The binder covered a patch of strands and adjoining loops on the bifunctional adenosylcobalamin biosynthesis protein CobP from Eubacteriales, a surface that mixes aromatic and aliphatic side chains with polar and charged ones.

Target sequence: MILIFGGSYNGKLNFCKEKYMVKDDEIFFCGKDNIEKLNFNKKVICGLHIFVKECVKNNISALDIIKNNADNLNDKIIICDEINSGIVPMKKEDRMWREECGQSLQFLSKHSEEVYRVFFGIPEKLK

The starting design was a 63-residue minibinder whose contacts came from an N-terminal loop and three helices.

Starting sequence: SPVPTPEDLAIREEVRQLILAFREKYGEGPQTKELGHMSTRFDVAGDNKETLAGVKSVIKAVN

Co-folded model of the target and the binder:
Amino acid sequence: MILIFGGSYNGKLNFCKEKYMVKDDEIFFCGKDNIEKLNFNKKVICGLHIFVKECVKNNISALDIIKNNADNLNDKIIICDEINSGIVPMKKEDRMWREECGQSLQFLSKHSEEVYRVFFGIPEKLK
Amino acid sequence: SPVPTPEDLAIREEVRQLILAFREKYGEGPQTKELGHMSTRFDVAGDNKETLAGVKSVIKAVN
């Protein structure tokens, strides 16, 4: 499993395409293609933070789904935004979303063989 | 997070170039890591002008 994370609009997807030679038809876009379920038929799962947001809205544990599907994720490239590291959300739903994303990123980072943080189009290999 | 404006993209490119120039000159030291971490924090907050000012201030203090 490979994890690519960082702030929104930081070139994470472009980095993924360039490094791993990924084509657009090999990418599953969370929230666009399916709101509540991950798709494991594609090489790349993009926008995992959107999947987490939809789980929170529906009172579903995104972390539990990710853990229960770890075998299906093992050969995937996961792209996820880093959520609100500087500002505490006022709404309960937004606080839950931030916490679930953080826990999901911790789990994915631990179980990934490669981890990249992308900032201003600059990839940093963390693992 | 909101979609970046053309002005935001230009500021982000300037920040990128400052970080790359610093890494080329000083290598992968603690200050280079701090620039990366600072940039990530402001990236989430959406204040690219504050990030640019912060990055310039750190570079000035090292020089």

All structures and binding outcomes here were computed, not measured. Each design was made from the best one so far, which I call the reference, and compared with it.

For H37F, predicted affinity came out about level with the start. His37, on binder helix 2, only grazed the target's Arg117, and phenylalanine found no consistent contact at all. The more hydrophobic ring apparently had nothing to settle against, and the start remained the reference.

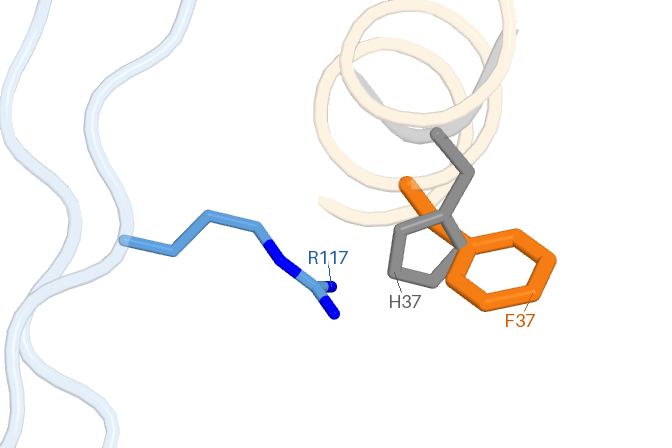
H37F beside target Arg117, with the old side chain gray, the new one orange and target residues blue. In every panel, a dashed line is a polar contact in that particular model; the description keeps to bonds found in a majority of the models.

The computed verdict on T40Y was a gain. Thr40 on helix 2 had scarcely reached the target's Glu82, Arg117 and Phe119. Tyrosine lay against all of them, extended to Phe5 and Gly6, and hydrogen bonded to Glu82, probably filling space that threonine left empty. Nearby, binder Asp43 gained contact with target Phe119 and a hydrogen bond to the Phe120 backbone, and binder Val44 met Glu82, although binder Arg12 lost its bond to target Asn10. This design became the reference.

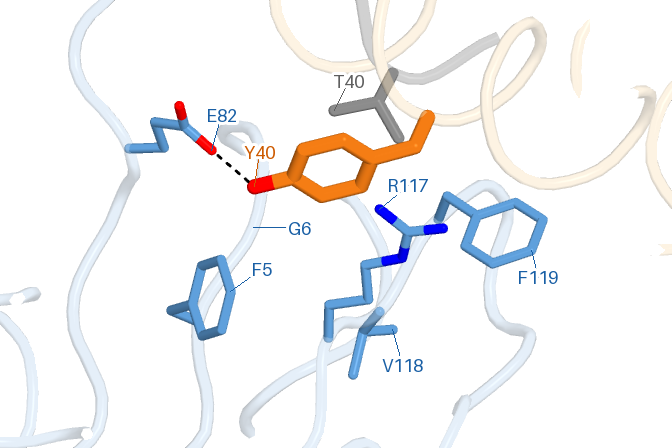
T40Y with target Phe5, Gly6, Glu82, Arg117 and Phe119.

What D43L did, basically, was cut predicted binding sharply. Asp43 on helix 2 had rested against the target's Phe119 and Phe120 while hydrogen bonding to Asn10 and the Phe120 backbone. With leucine, the binder could not be placed reliably. Leucine is similar in size, but its side chain cannot accept hydrogen bonds, which likely explains the loss. Aspartate stayed.

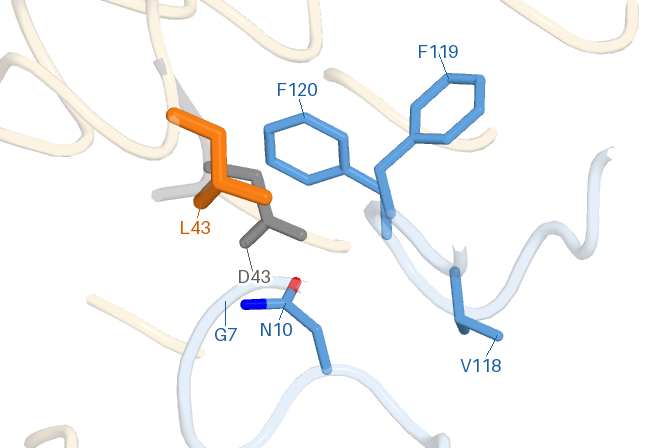
D43L with target Asn10, Phe119 and Phe120.

The V3P form of the binder was predicted to grip the target more tightly. In the N-terminal loop, Val3 had only brushed the target's Tyr9, whereas proline packed against it. Proline rings often sit well on aromatic faces, and a stiffer loop may also have helped. V3P was carried forward.

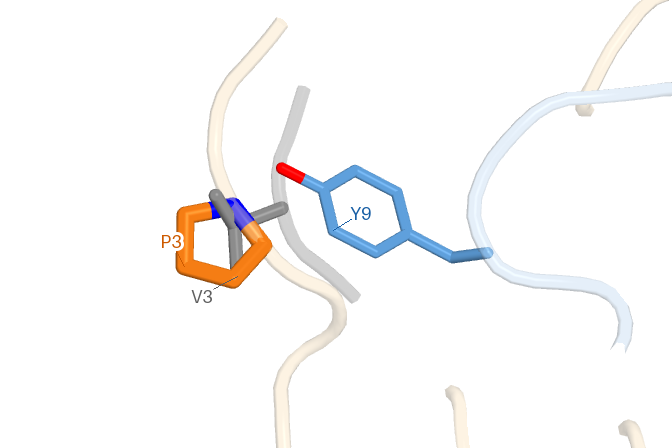
V3P beside target Tyr9.

Swapped into the reference, R12K hardly altered modelled binding and was not kept. Arg12 on helix 1 had begun with hydrogen bonds to the target's Asn10 and Tyr9 backbone, but by this stage it simply leaned on Phe120. Lysine did the same, suggesting that either long side chain could supply the contact.

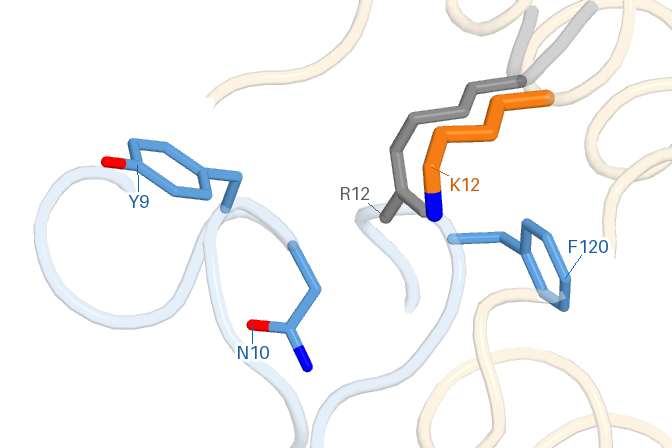
R12K with target Tyr9, Asn10 and Phe120.

When T51A was introduced, the prediction was a large improvement. Position 51 on helix 3 touched the target's Phe120 both before and after, so the contacts alone do not explain the gain. Possibly the smaller residue, with no hydroxyl to bury, let the ring sit more comfortably. The substitution joined the reference.

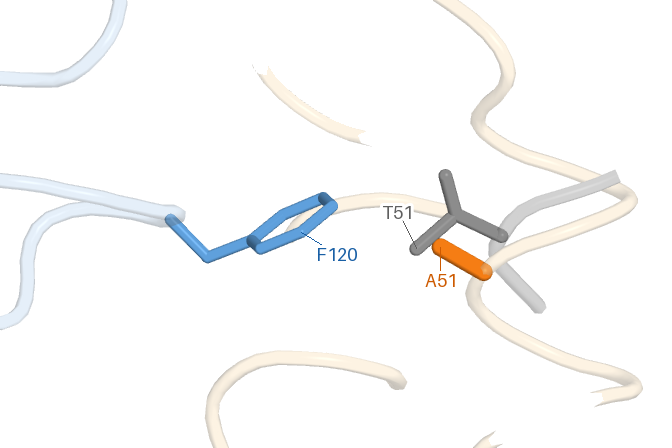
T51A beside target Phe120.

With D43W, predicted affinity fell steeply, and the design was dropped. No dependable binding arrangement emerged. Tryptophan removed the carboxylate that had bonded to the target's Asn10 and Phe120 backbone, and it added considerable bulk. Since the smaller leucine had also fared badly, the missing polar interactions seem the likeliest shared cause.

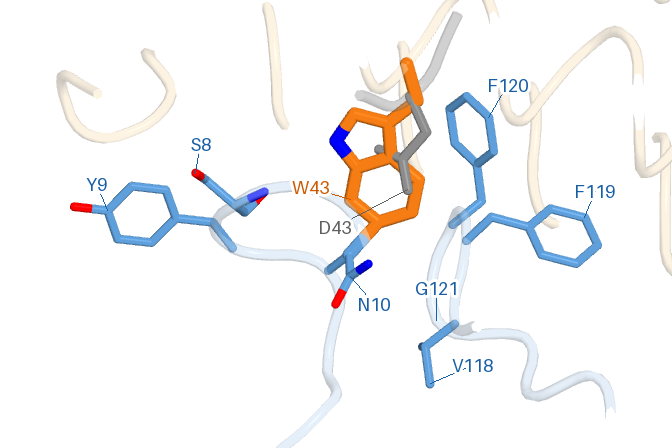
D43W with target Tyr9, Asn10, Phe119 and Phe120.

The computed verdict on V15P was a heavy loss. Like valine, proline at this helix 1 position contacted the target's Phe120, but the surrounding interface shifted. Binder Ser39 lost Phe120, while binder Arg16 bonded to its backbone, Ile19 gained contact with it, and Arg23 reached target Ile122. Proline lacks the backbone NH that a helix relies on, so distortion probably outweighed the added contacts. Valine was retained.

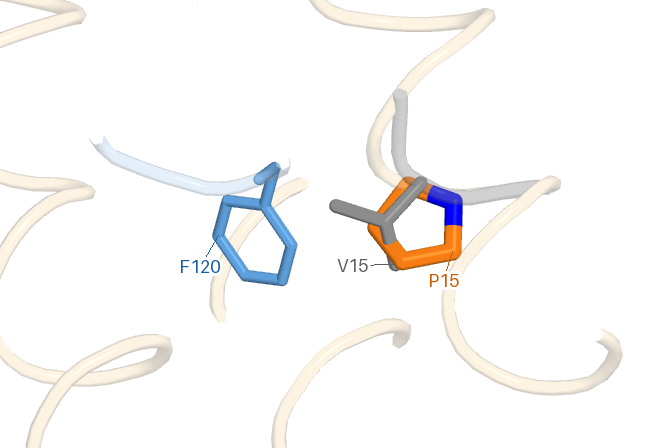
V15P beside target Phe120.

What R41Y+V44R did was greatly reduce expected binding. On helix 2, Arg41 had been in marginal contact with the target's Asn84, and tyrosine held no lasting contact there. Val44 had touched target Glu82, and arginine formed a salt bridge with it while also reaching Asn84. That looks attractive, so the contacts leave the loss unexplained. Neither substitution was tested alone, and neither was kept.

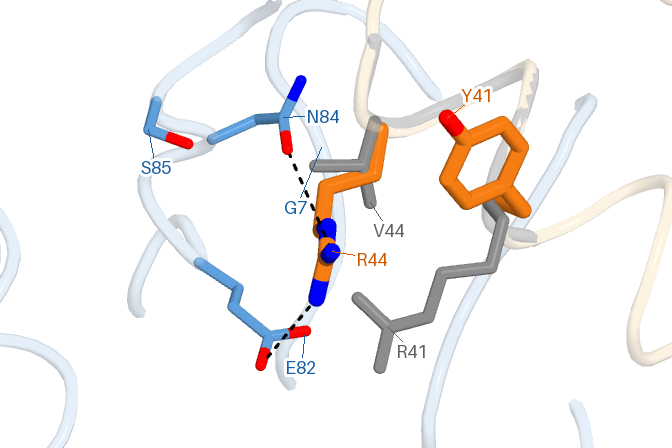
R41Y+V44R with target Gly7, Glu82, Asn84 and Ser85.

The R16K form was modelled as holding the target about as tightly as the reference, which stayed unchanged. Arg16 on helix 1 had lain along the target's Ile122 and hydrogen bonded to the Gly121 backbone. Lysine preserved only the Ile122 contact, suggesting that this particular hydrogen bond was dispensable.

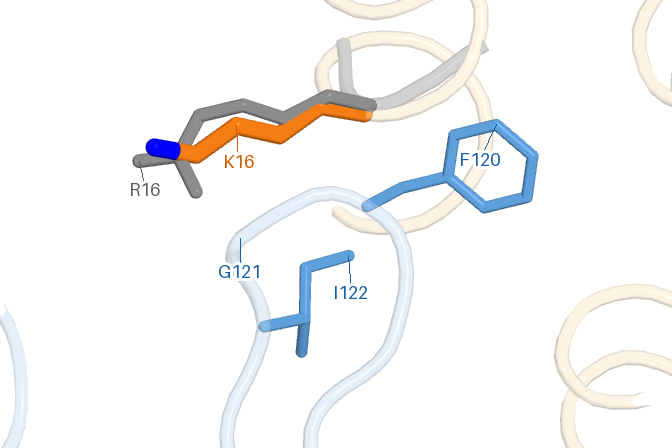
R16K with target Phe120, Gly121 and Ile122.

Placed in the reference, R16W severely impaired predicted binding and was discarded. Where arginine had fitted beside the target's Gly121 and Ile122, tryptophan yielded no trustworthy model of the complex. A broad, rigid, uncharged ring may be unable to follow the path taken by arginine or lysine.

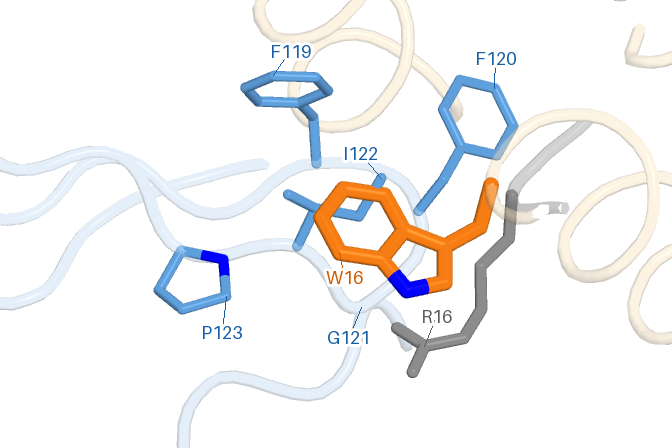
R16W laid onto the earlier design's pose, with target Phe120, Gly121, Ile122 and Pro123.

When R16V was introduced, the predicted result was a major impairment. Valine touched the target's Phe120 and Ile122 and lacked the Gly121 bond, but lysine had lost that bond at no evident cost. Taken together, the variants suggest that binder position 16 needed length, flexibility or positive charge, and that hydrophobic contact alone was insufficient. Arginine stayed.

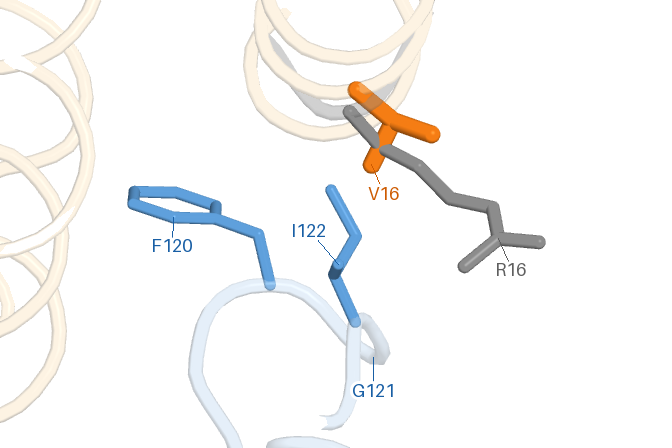
R16V with target Phe120, Gly121 and Ile122.

For Y40F, computed affinity was essentially flat. Phenylalanine kept the packing against the target's Phe5, Gly6, Glu82, Arg117 and Phe119, giving up only the hydrogen bond to Glu82. This points to the ring as the main source of the earlier gain at binder position 40. The reference kept tyrosine.

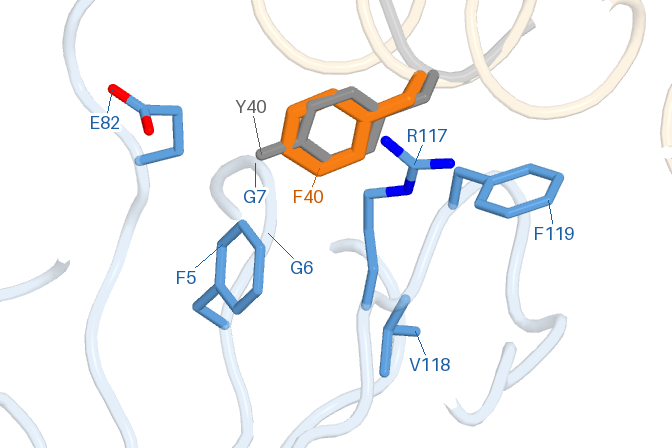
Y40F with target Phe5, Gly6, Glu82, Arg117 and Phe119.

The modelled verdict on Y40E was a loss. Glutamate still touched the target's Phe119 and Arg117 and formed a salt bridge with the latter, but it gave up Phe5, Gly6 and Glu82 and sat near the negative Glu124. Binder Asp43 also lost its bond to the target's Phe120 backbone. The ion pair apparently could not repay the lost packing and likely repulsion, so the design was set aside.

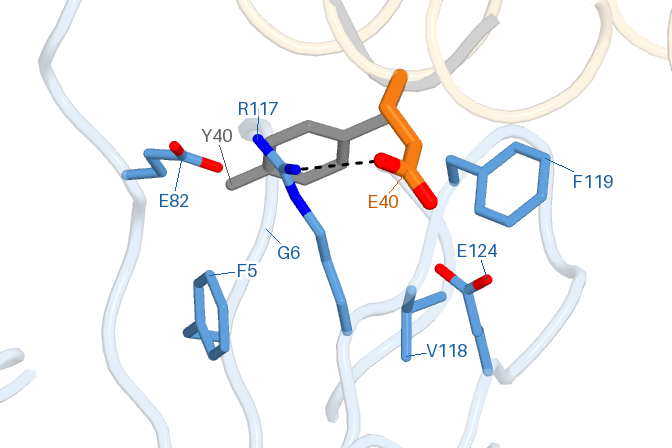
Y40E with target Phe5, Glu82, Arg117, Phe119 and Glu124.

What G36A+H37D did was boost predicted binding. On helix 2, the methyl of Ala36 turned a glancing approach to the target's Phe119 into packing, and Asp37 made a salt bridge with target Arg117, which histidine had merely skimmed. Meanwhile, binder Arg16 traded its Gly121 backbone bond for contact with Phe120. Alanine also generally stabilizes a helix relative to glycine. Either substitution or both could have been responsible, and they entered the reference together.

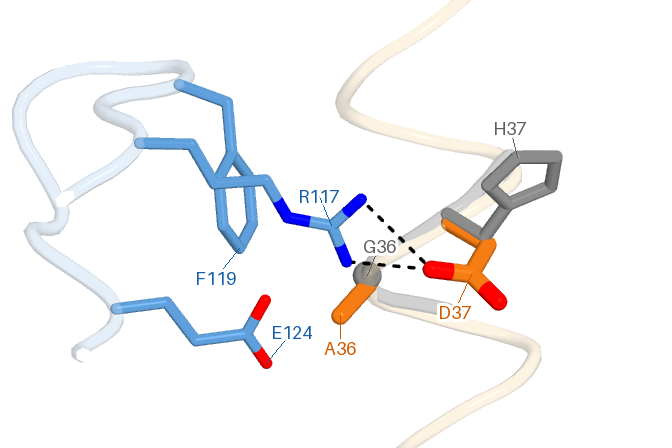
G36A+H37D with target Arg117, Phe119 and Glu124.

The S1G+I19R form was predicted to grip far less tightly and was not adopted. Ser1 in the binder's loop had by now only a faint contact with the target's Ser8 and Tyr9, whereas Ile19 on helix 1 nestled against Phe119 and Ile122. The variant could not be positioned with confidence. Forcing a charge into that hydrophobic contact is the more plausible cause, though the substitutions were not separated.

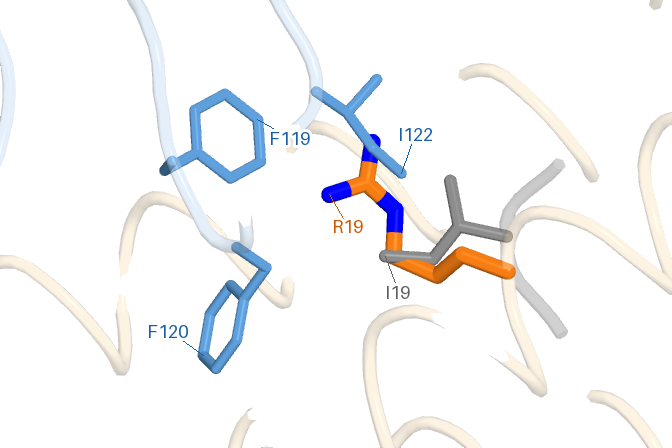
I19R with target Phe119, Phe120 and Ile122.

The best design overall carried V3P+G36A+H37D+T40Y+T51A. It ranked far above the start in predicted binding, and its interface was modelled with confidence.

Final sequence: SPPPTPEDLAIREEVRQLILAFREKYGEGPQTKELADMSYRFDVAGDNKEALAGVKSVIKAVN

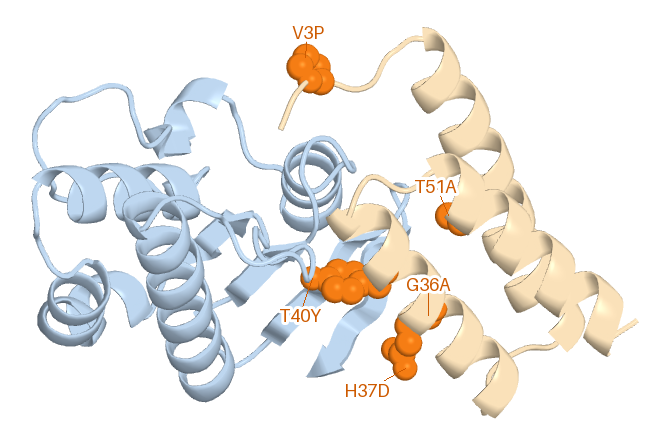
The whole final complex, with the target pale blue, the binder pale orange and side chains that differ from the start as orange spheres.

For this target, the predictions favored a binder that surrounded Phe119, Phe120 and Ile122 with nonpolar packing. Helix 1 supplied Val15, Ile19 and Leu20, together with long, positively charged side chains at 12 and 16, where arginine and lysine served about equally. Ser39 contributed from helix 2, and on helix 3 a small alanine at 51 was strongly preferred to threonine.

On helix 2, the predictions also favored an aromatic ring at binder position 40, with the hydroxyl optional, and aspartate at 43 to hydrogen bond with the target's Asn10 and Phe120 backbone. Binder Ala36 and Asp37 were favored as a pair, facing target Phe119 and Arg117, and so was proline at loop position 3 against target Tyr9.

They argued against hydrophobic replacements for binder Asp43, proline at helical position 15, valine or tryptophan at 16, and glutamate at 40, as well as the combinations R41Y+V44R and S1G+I19R. New salt bridges appeared in both better and worse designs, so an added charge is best judged together with the packing it displaces.